Designing a minibinder against PtsN

The binding site on PtsN, a PTS IIA-like nitrogen-regulatory protein from Rhodobacterales, posed a problem of mixed chemistry. Leucines, valines and alanines lay among arginines and histidines, so a binder had to cover nonpolar surface while accommodating charged and hydrogen-bonding groups. All structures and binding changes described here came from computational prediction rather than experiment.

Target sequence: MILKPEAVRVLSAASSKKRLFHELGGIAELAYGVKQSLAVDALQERESLGPTGVGNGVALPHARLEGLDQVVGALVLLEKPIDFDAVDRQPVDLAFALFAPSDAGVEHLKALALVSRTLRNPAICAKLRANTDPATLYTIVTETQAVQAA

Starting 65-residue minibinder: QESEEERELRRLEREVNRLFNEVFKGMSPEERREIREAFEESGFWNPNNPSSLRFLLMDLRFQLQ

Backbone model:
Amino acid sequence: MILKPEAVRVLSAASSKKRLFHELGGIAELAYGVKQSLAVDALQERESLGPTGVGNGVALPHARLEGLDQVVGALVLLEKPIDFDAVDRQPVDLAFALFAPSDAGVEHLKALALVSRTLRNPAICAKLRANTDPATLYTIVTETQAVQAA
Amino acid sequence: QESEEERELRRLEREVNRLFNEVFKGMSPEERREIREAFEESGFWNPNNPSSLRFLLMDLRFQLQ
Repeated sequence: MILKPEAVRVLSAASSKKRLFHELGGIAELAYGVKQSLAVDALQERESLGPTGVGNGVALPHARLEGLDQVVGALVLLEKPIDFDAVDRQPVDLAFALFAPSDAGVEHLKALALVSRTLRNPAICAKLRANTDPATLYTIVTETQAVQAA
Repeated sequence: QESEEERELRRLEREVNRLFNEVFKGMSPEERREIREAFEESGFWNPNNPSSLRFLLMDLRFQLQ
């Protein structure tokens, strides 16, 4: 999967899951050219099947979208953690969104598993949480096996 | 004796295993093992957590539509 530098953000004003999804849709539009409203709707559709908060302050919002030719990501660090109905009931401050082509479900599931394994590593999460510079966050994540620099 | 919760977990894990093998049948045994390990290490494939198994099950089902 691919992550562009402009798809990495540190946010101070996203105060709810709904606001985070709007920010993620905006990032998807800016970085990858998909419509924000379609990205938001797709994220909400997947979330309605069950929360994508996987624990330890991490969420993996994900969706399939038309207009993509590969699996792409967005990384957001929230300065203020938000409620996300995560499996461990802790608030979320670290979100990695995945957007996949509608016909790339195998690659989508593989990317989801690899990113999730990476973000269960407490050392990686501590490095990410200690840095408010998006370029530094980008470097930390793209040095892992789960994410390729664009 | 096995509780209703334990029976449900076993049912969920069997279904996840079945769909996983179907979704990834075109991959080598080594590649399938690596992906399975990633799901296990991620916490999605957790036999003691019905929410994680349902999370994974829904995504596997979506792929096969």

The starting binder laid its second and third helices against the site, with Phe24 from the first helix touching target Val106 and Leu109. Each variant was compared with the baseline, the best design up to that point, and its swaps were retained only if it became the new baseline.

The swap S42Q made predicted binding weaker. Binder Ser42, in the second helix, had rested against target Ser116, whereas the glutamine variant could not be placed reliably. The longer side chain may have lacked room.

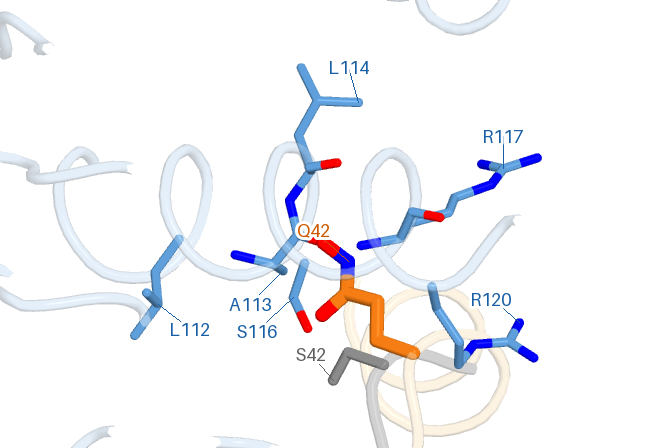
S42Q near target Ala113, Ser116 and Arg117, with the old side chain gray, the new one orange and target residues blue. Each close-up shows one of several predicted models, with close polar atoms joined by dashes; the description keeps to bonds found in a majority of the models.

L60Y was predicted to be deleterious. In the binder's third helix, Leu60 had only grazed target Leu109. Tyrosine pressed against it, but the binder shifted, and its Phe39 lost that same leucine. Making room for the ring apparently cost more than the new contacts returned.

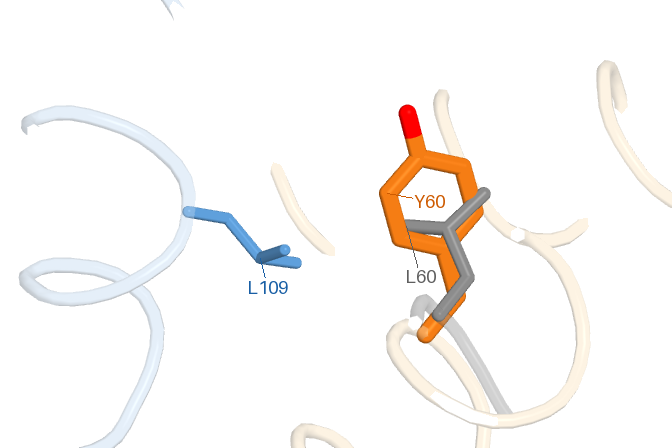
L60Y beside target Leu109.

The pair F44H/F55I left predicted binding about the same. Binder Phe44, in a loop, had covered target Val54, Leu60, Leu112 and Ser116; histidine kept Val54 and hydrogen-bonded to Ser116. In the third helix, Ile55 touched target Pro51 instead of Thr52. The polar gain may have offset the lost packing.

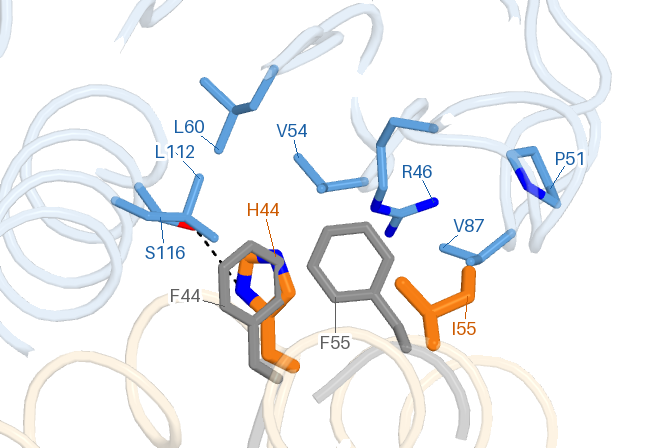
F44H/F55I with target residues including Pro51, Val54, Leu112 and Ser116.

With M58T, predicted binding was stronger. Methionine in the third helix had touched target Leu49, and threonine packed against both Leu49 and Arg46. A compact, branched side chain seemed to fit this spot better. The variant became the baseline.

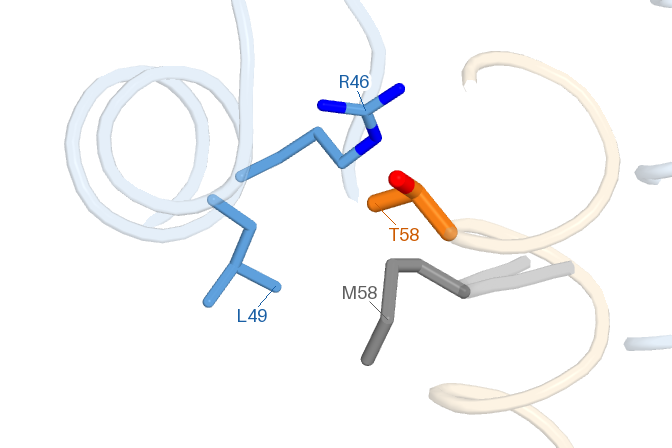
M58T beside target Arg46 and Leu49.

G43P/L60K was expected to reduce affinity sharply. Binder Gly43, in the loop, and Leu60 had made only glancing contact with target Arg120 and Leu109, respectively, yet the variant had no dependable binding arrangement. Proline could have distorted the loop, or lysine could have been repelled by the basic site; the effects were not separated.

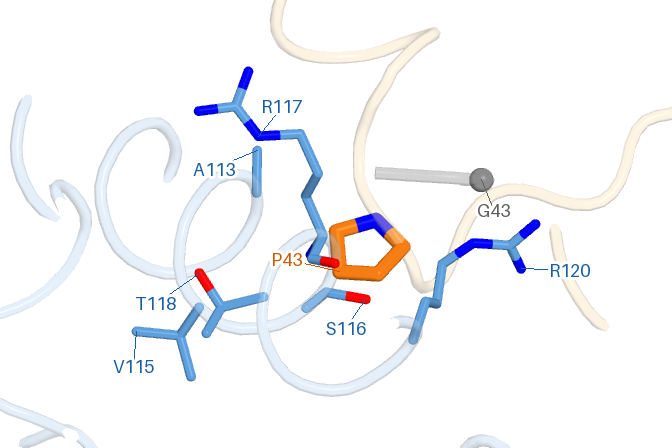
G43P near target Ser116, Arg117 and Arg120, with the variant laid onto the earlier design's pose.

F39V/F55Q was inferior by the score. Binder Phe39, in the second helix, had packed against target Leu109 and Ala113, while valine scarcely reached Ala113. Phe55 had by now spanned target Thr52, Val54, His62 and Leu112, but glutamine met only Leu49. Either loss of nonpolar coverage could have been responsible.

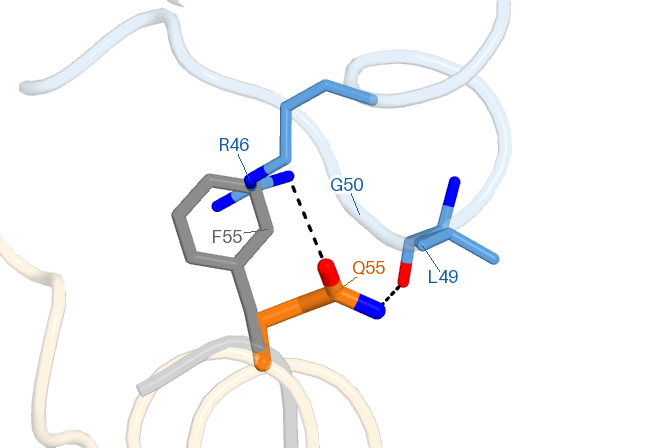
F55Q near target Arg46, Leu49 and Gly50, with the old binder laid onto the new pose.

L60V was predicted to be neutral. Like leucine, valine merely brushed target Leu109, suggesting that this binder position contributed little direct packing. A few contacts gained elsewhere brought no clear advantage.

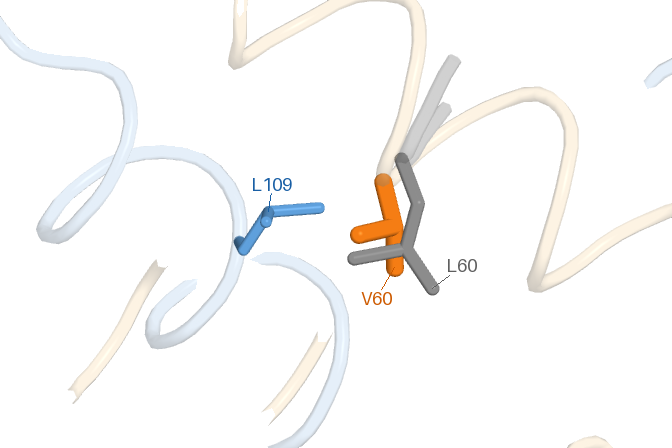
L60V beside target Leu109.

For F55M/D59T, predicted binding was stronger. Flexible Met55 lay along target Thr52, Gly53, Val54 and Val87. Binder Asp59, in the third helix, had formed a salt bridge to target Arg46 and a hydrogen bond to His62; threonine only hydrogen-bonded to Arg46. The salt bridge thus appeared dispensable, although neither swap could be credited alone. Both entered the baseline.

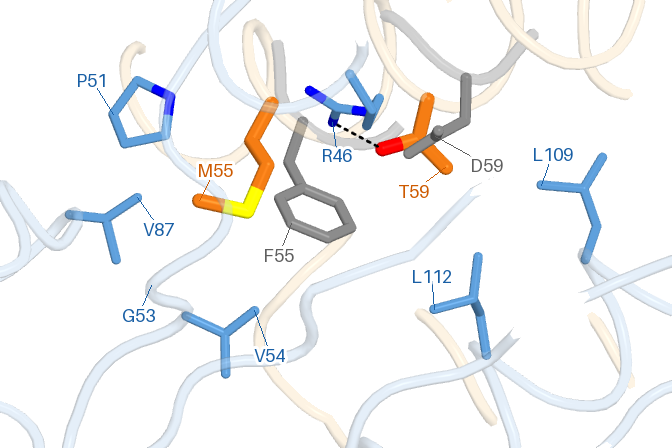
F55M/D59T with target residues including Arg46, Gly53, Val54 and Val87.

S42A was expected to reduce affinity. In this baseline, binder Ser42 hydrogen-bonded to target Ser116 and also touched Arg117. Alanine kept only the packing against Ser116, which suggested that smallness was not enough and the hydroxyl mattered.

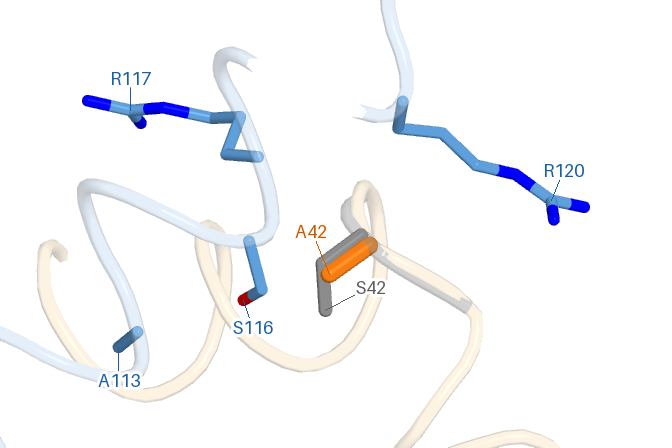
S42A near target Ala113, Ser116 and Arg117.

T59S made little difference to predicted binding. Serine preserved the hydrogen bond to target Arg46 and added one to His62, while other contacts came and went. Either small hydroxyl-bearing side chain seemed adequate beside these polar groups.

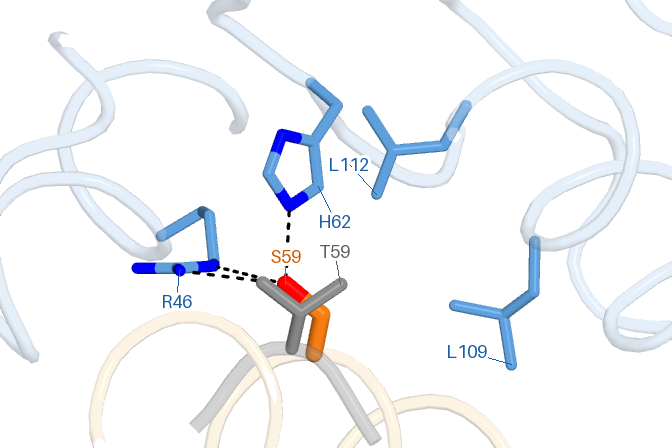
T59S near target Arg46 and His62.

Predicted binding was weaker with F62A. The ring of binder Phe62, late in the third helix, had covered target Arg46, Leu49 and His62. Alanine retained only the backbone hydrogen bond to target Arg64, and neighboring binder Gln63 lost target His108. The broad aromatic face was probably what the site had been using.

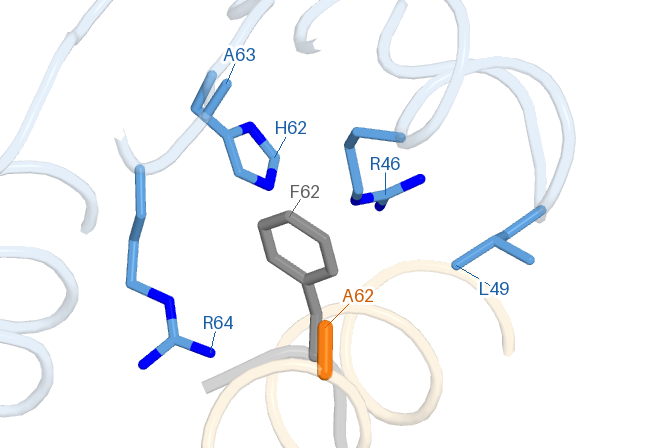
F62A near target Arg46, Leu49, His62 and Arg64.

L60D/Q63S was predicted to be strongly deleterious. Binder Leu60 and Gln63 had both packed against target Leu109, and Gln63 had also hydrogen-bonded to His108. No credible complex emerged for the variant. Two short polar side chains may have left that leucine poorly covered, but their individual costs remained unknown.

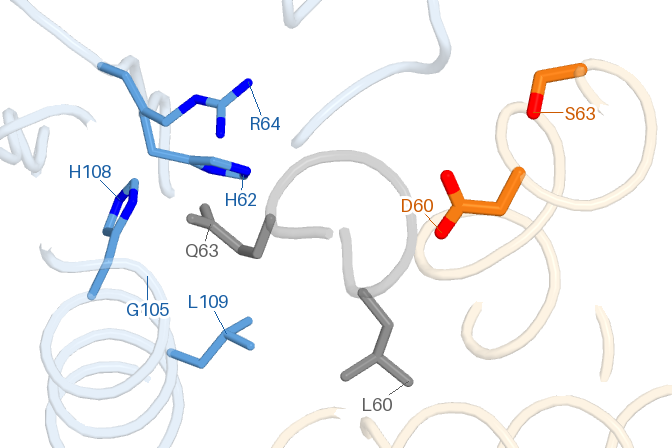
L60D/Q63S near target His108 and Leu109, with the variant laid onto the earlier design's pose.

Q63I was expected to enhance affinity. At the end of the third helix, isoleucine gave up the hydrogen bond to target His108, kept the packing against His108 and Leu109, and added Gly105. Nonpolar contact appeared to be worth more here than the polar bond. This variant became the baseline.

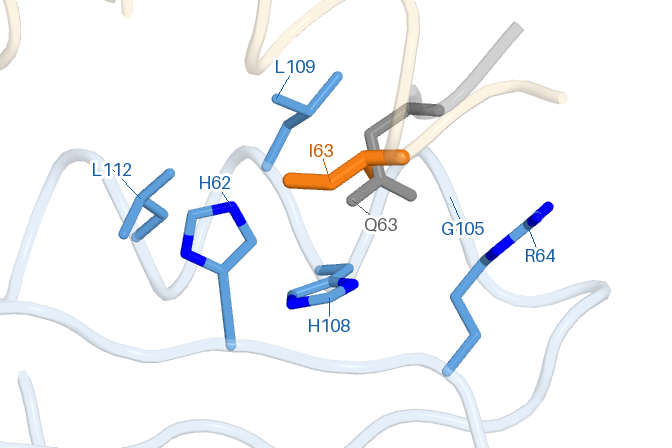
Q63I near target Gly105, His108 and Leu109.

A38L/F44L/L60E was far superior by the score. In the second helix, Leu38 added target Leu114 to alanine's contacts with Ala113 and Arg117. Binder Phe44 had been touching target Val54 and Ser116, and leucine reached Leu112 and Ala113 as well. Glu60 only skimmed target Leu109, where leucine had packed, though its charge may have suited the basic site. Fuller coverage of the target helix was a plausible explanation, but no swap was tested alone. All three were carried forward.

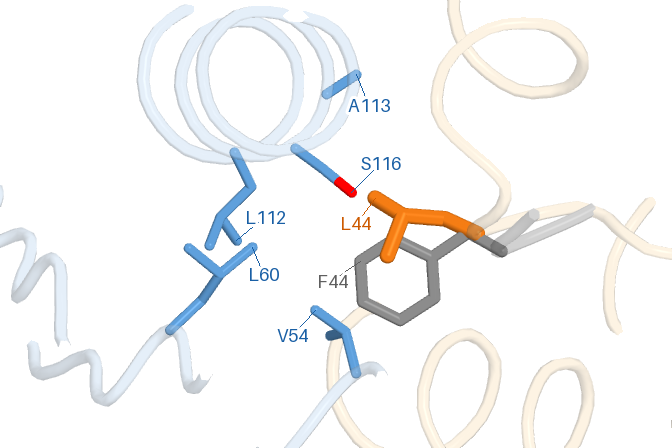
F44L among target Val54, Leu60, Leu112, Ala113 and Ser116.

M55D made predicted binding much weaker. Methionine had packed against target Thr52 and Val54, whereas aspartate found no lasting partner. The binder moved, and its Val23 lost target Val106 and Leu109. A new salt bridge from binder Glu60 to target Arg46 did not compensate. A short, charged group was probably ill suited to this largely nonpolar patch.

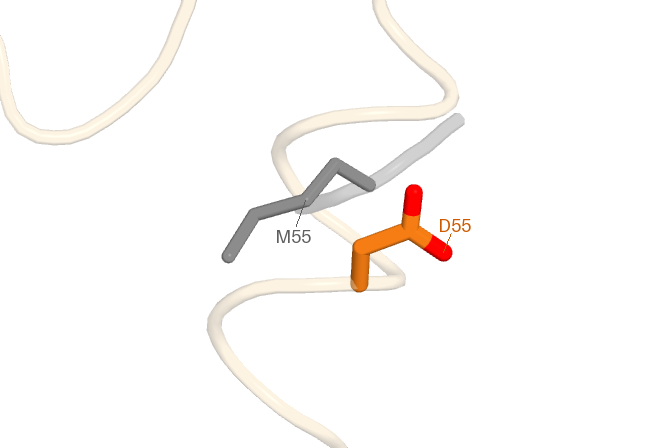
M55D, with the old binder laid onto the new pose and no target residue close enough to draw.

F62W was predicted to be roughly neutral. Tryptophan kept phenylalanine's contacts with target Arg46, Leu49, His62, Ala63 and Arg64, and added His108 and a backbone hydrogen bond to Arg64. However, binder Ile63 lost His108 and Gln65 lost its bond to Arg64, so the larger ring seemed mainly to take over its neighbors' work.

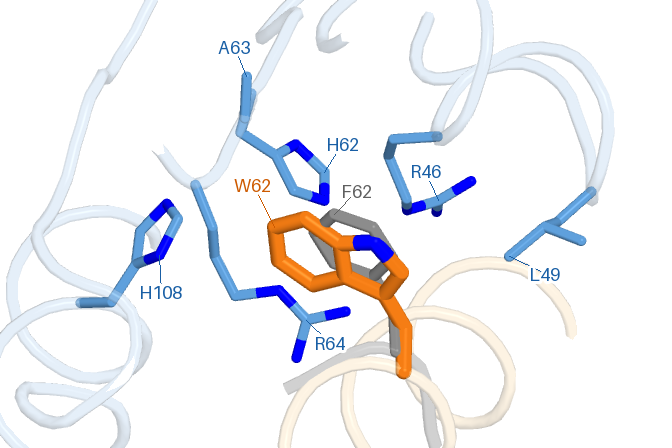
F62W with target residues including Arg46, Leu49, His62, Arg64 and His108.

S42E was expected to reduce affinity greatly. Binder Ser42 had nestled against target Ala113, Ser116 and Arg117, with a backbone hydrogen bond to Ser116. Glutamate lost Ser116 and made a backbone bond to Arg120 instead, while binder Glu41 lost its packing against Arg117. As with glutamine, size probably interfered, and the nearby arginines offered no rescue.

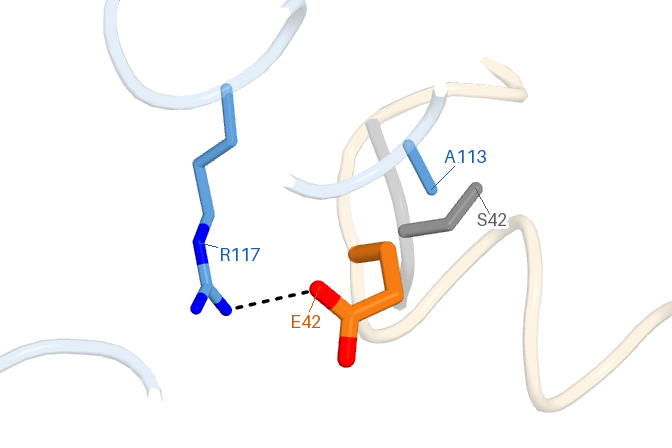
S42E near target Ala113 and Arg117, with the old binder laid onto the new pose.

The best design overall was A38L/F44L/F55M/M58T/D59T/L60E/Q63I. Its predicted binding was much stronger than that of the starting binder, and its interface was modelled with confidence.

Final sequence: QESEEERELRRLEREVNRLFNEVFKGMSPEERREIRELFEESGLWNPNNPSSLRMLLTTERFILQ

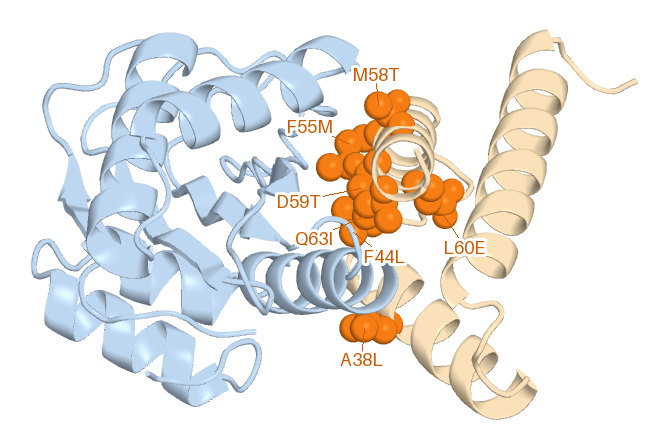
The final complex, with the target pale blue, the binder pale orange and side chains that differ from the start shown as orange spheres.

The predictions favored a binder that covered the target helix from Gly105 to Arg117 with nonpolar side chains. Binder Val23, Phe24, Phe39 and Ile63 gathered around target Leu109, while Leu38 and Leu44 flanked Ala113. Across the site, they favored an aromatic ring at binder position 62 against target Arg46, Leu49 and His62, and a nonpolar residue such as methionine at 55 against Thr52 and Val54.

Small hydroxyl-bearing residues suited the other key binder positions: serine at 42 beside target Ser116, threonine at 58, and threonine or serine at 59 beside Arg46. Binder Glu41 supplied a salt bridge to target Arg117, but the site's positive charge did not make acidic residues welcome everywhere. The predictions argued against aspartate at 55, longer side chains or alanine at 42, tyrosine at 60, and removal of the ring at 62.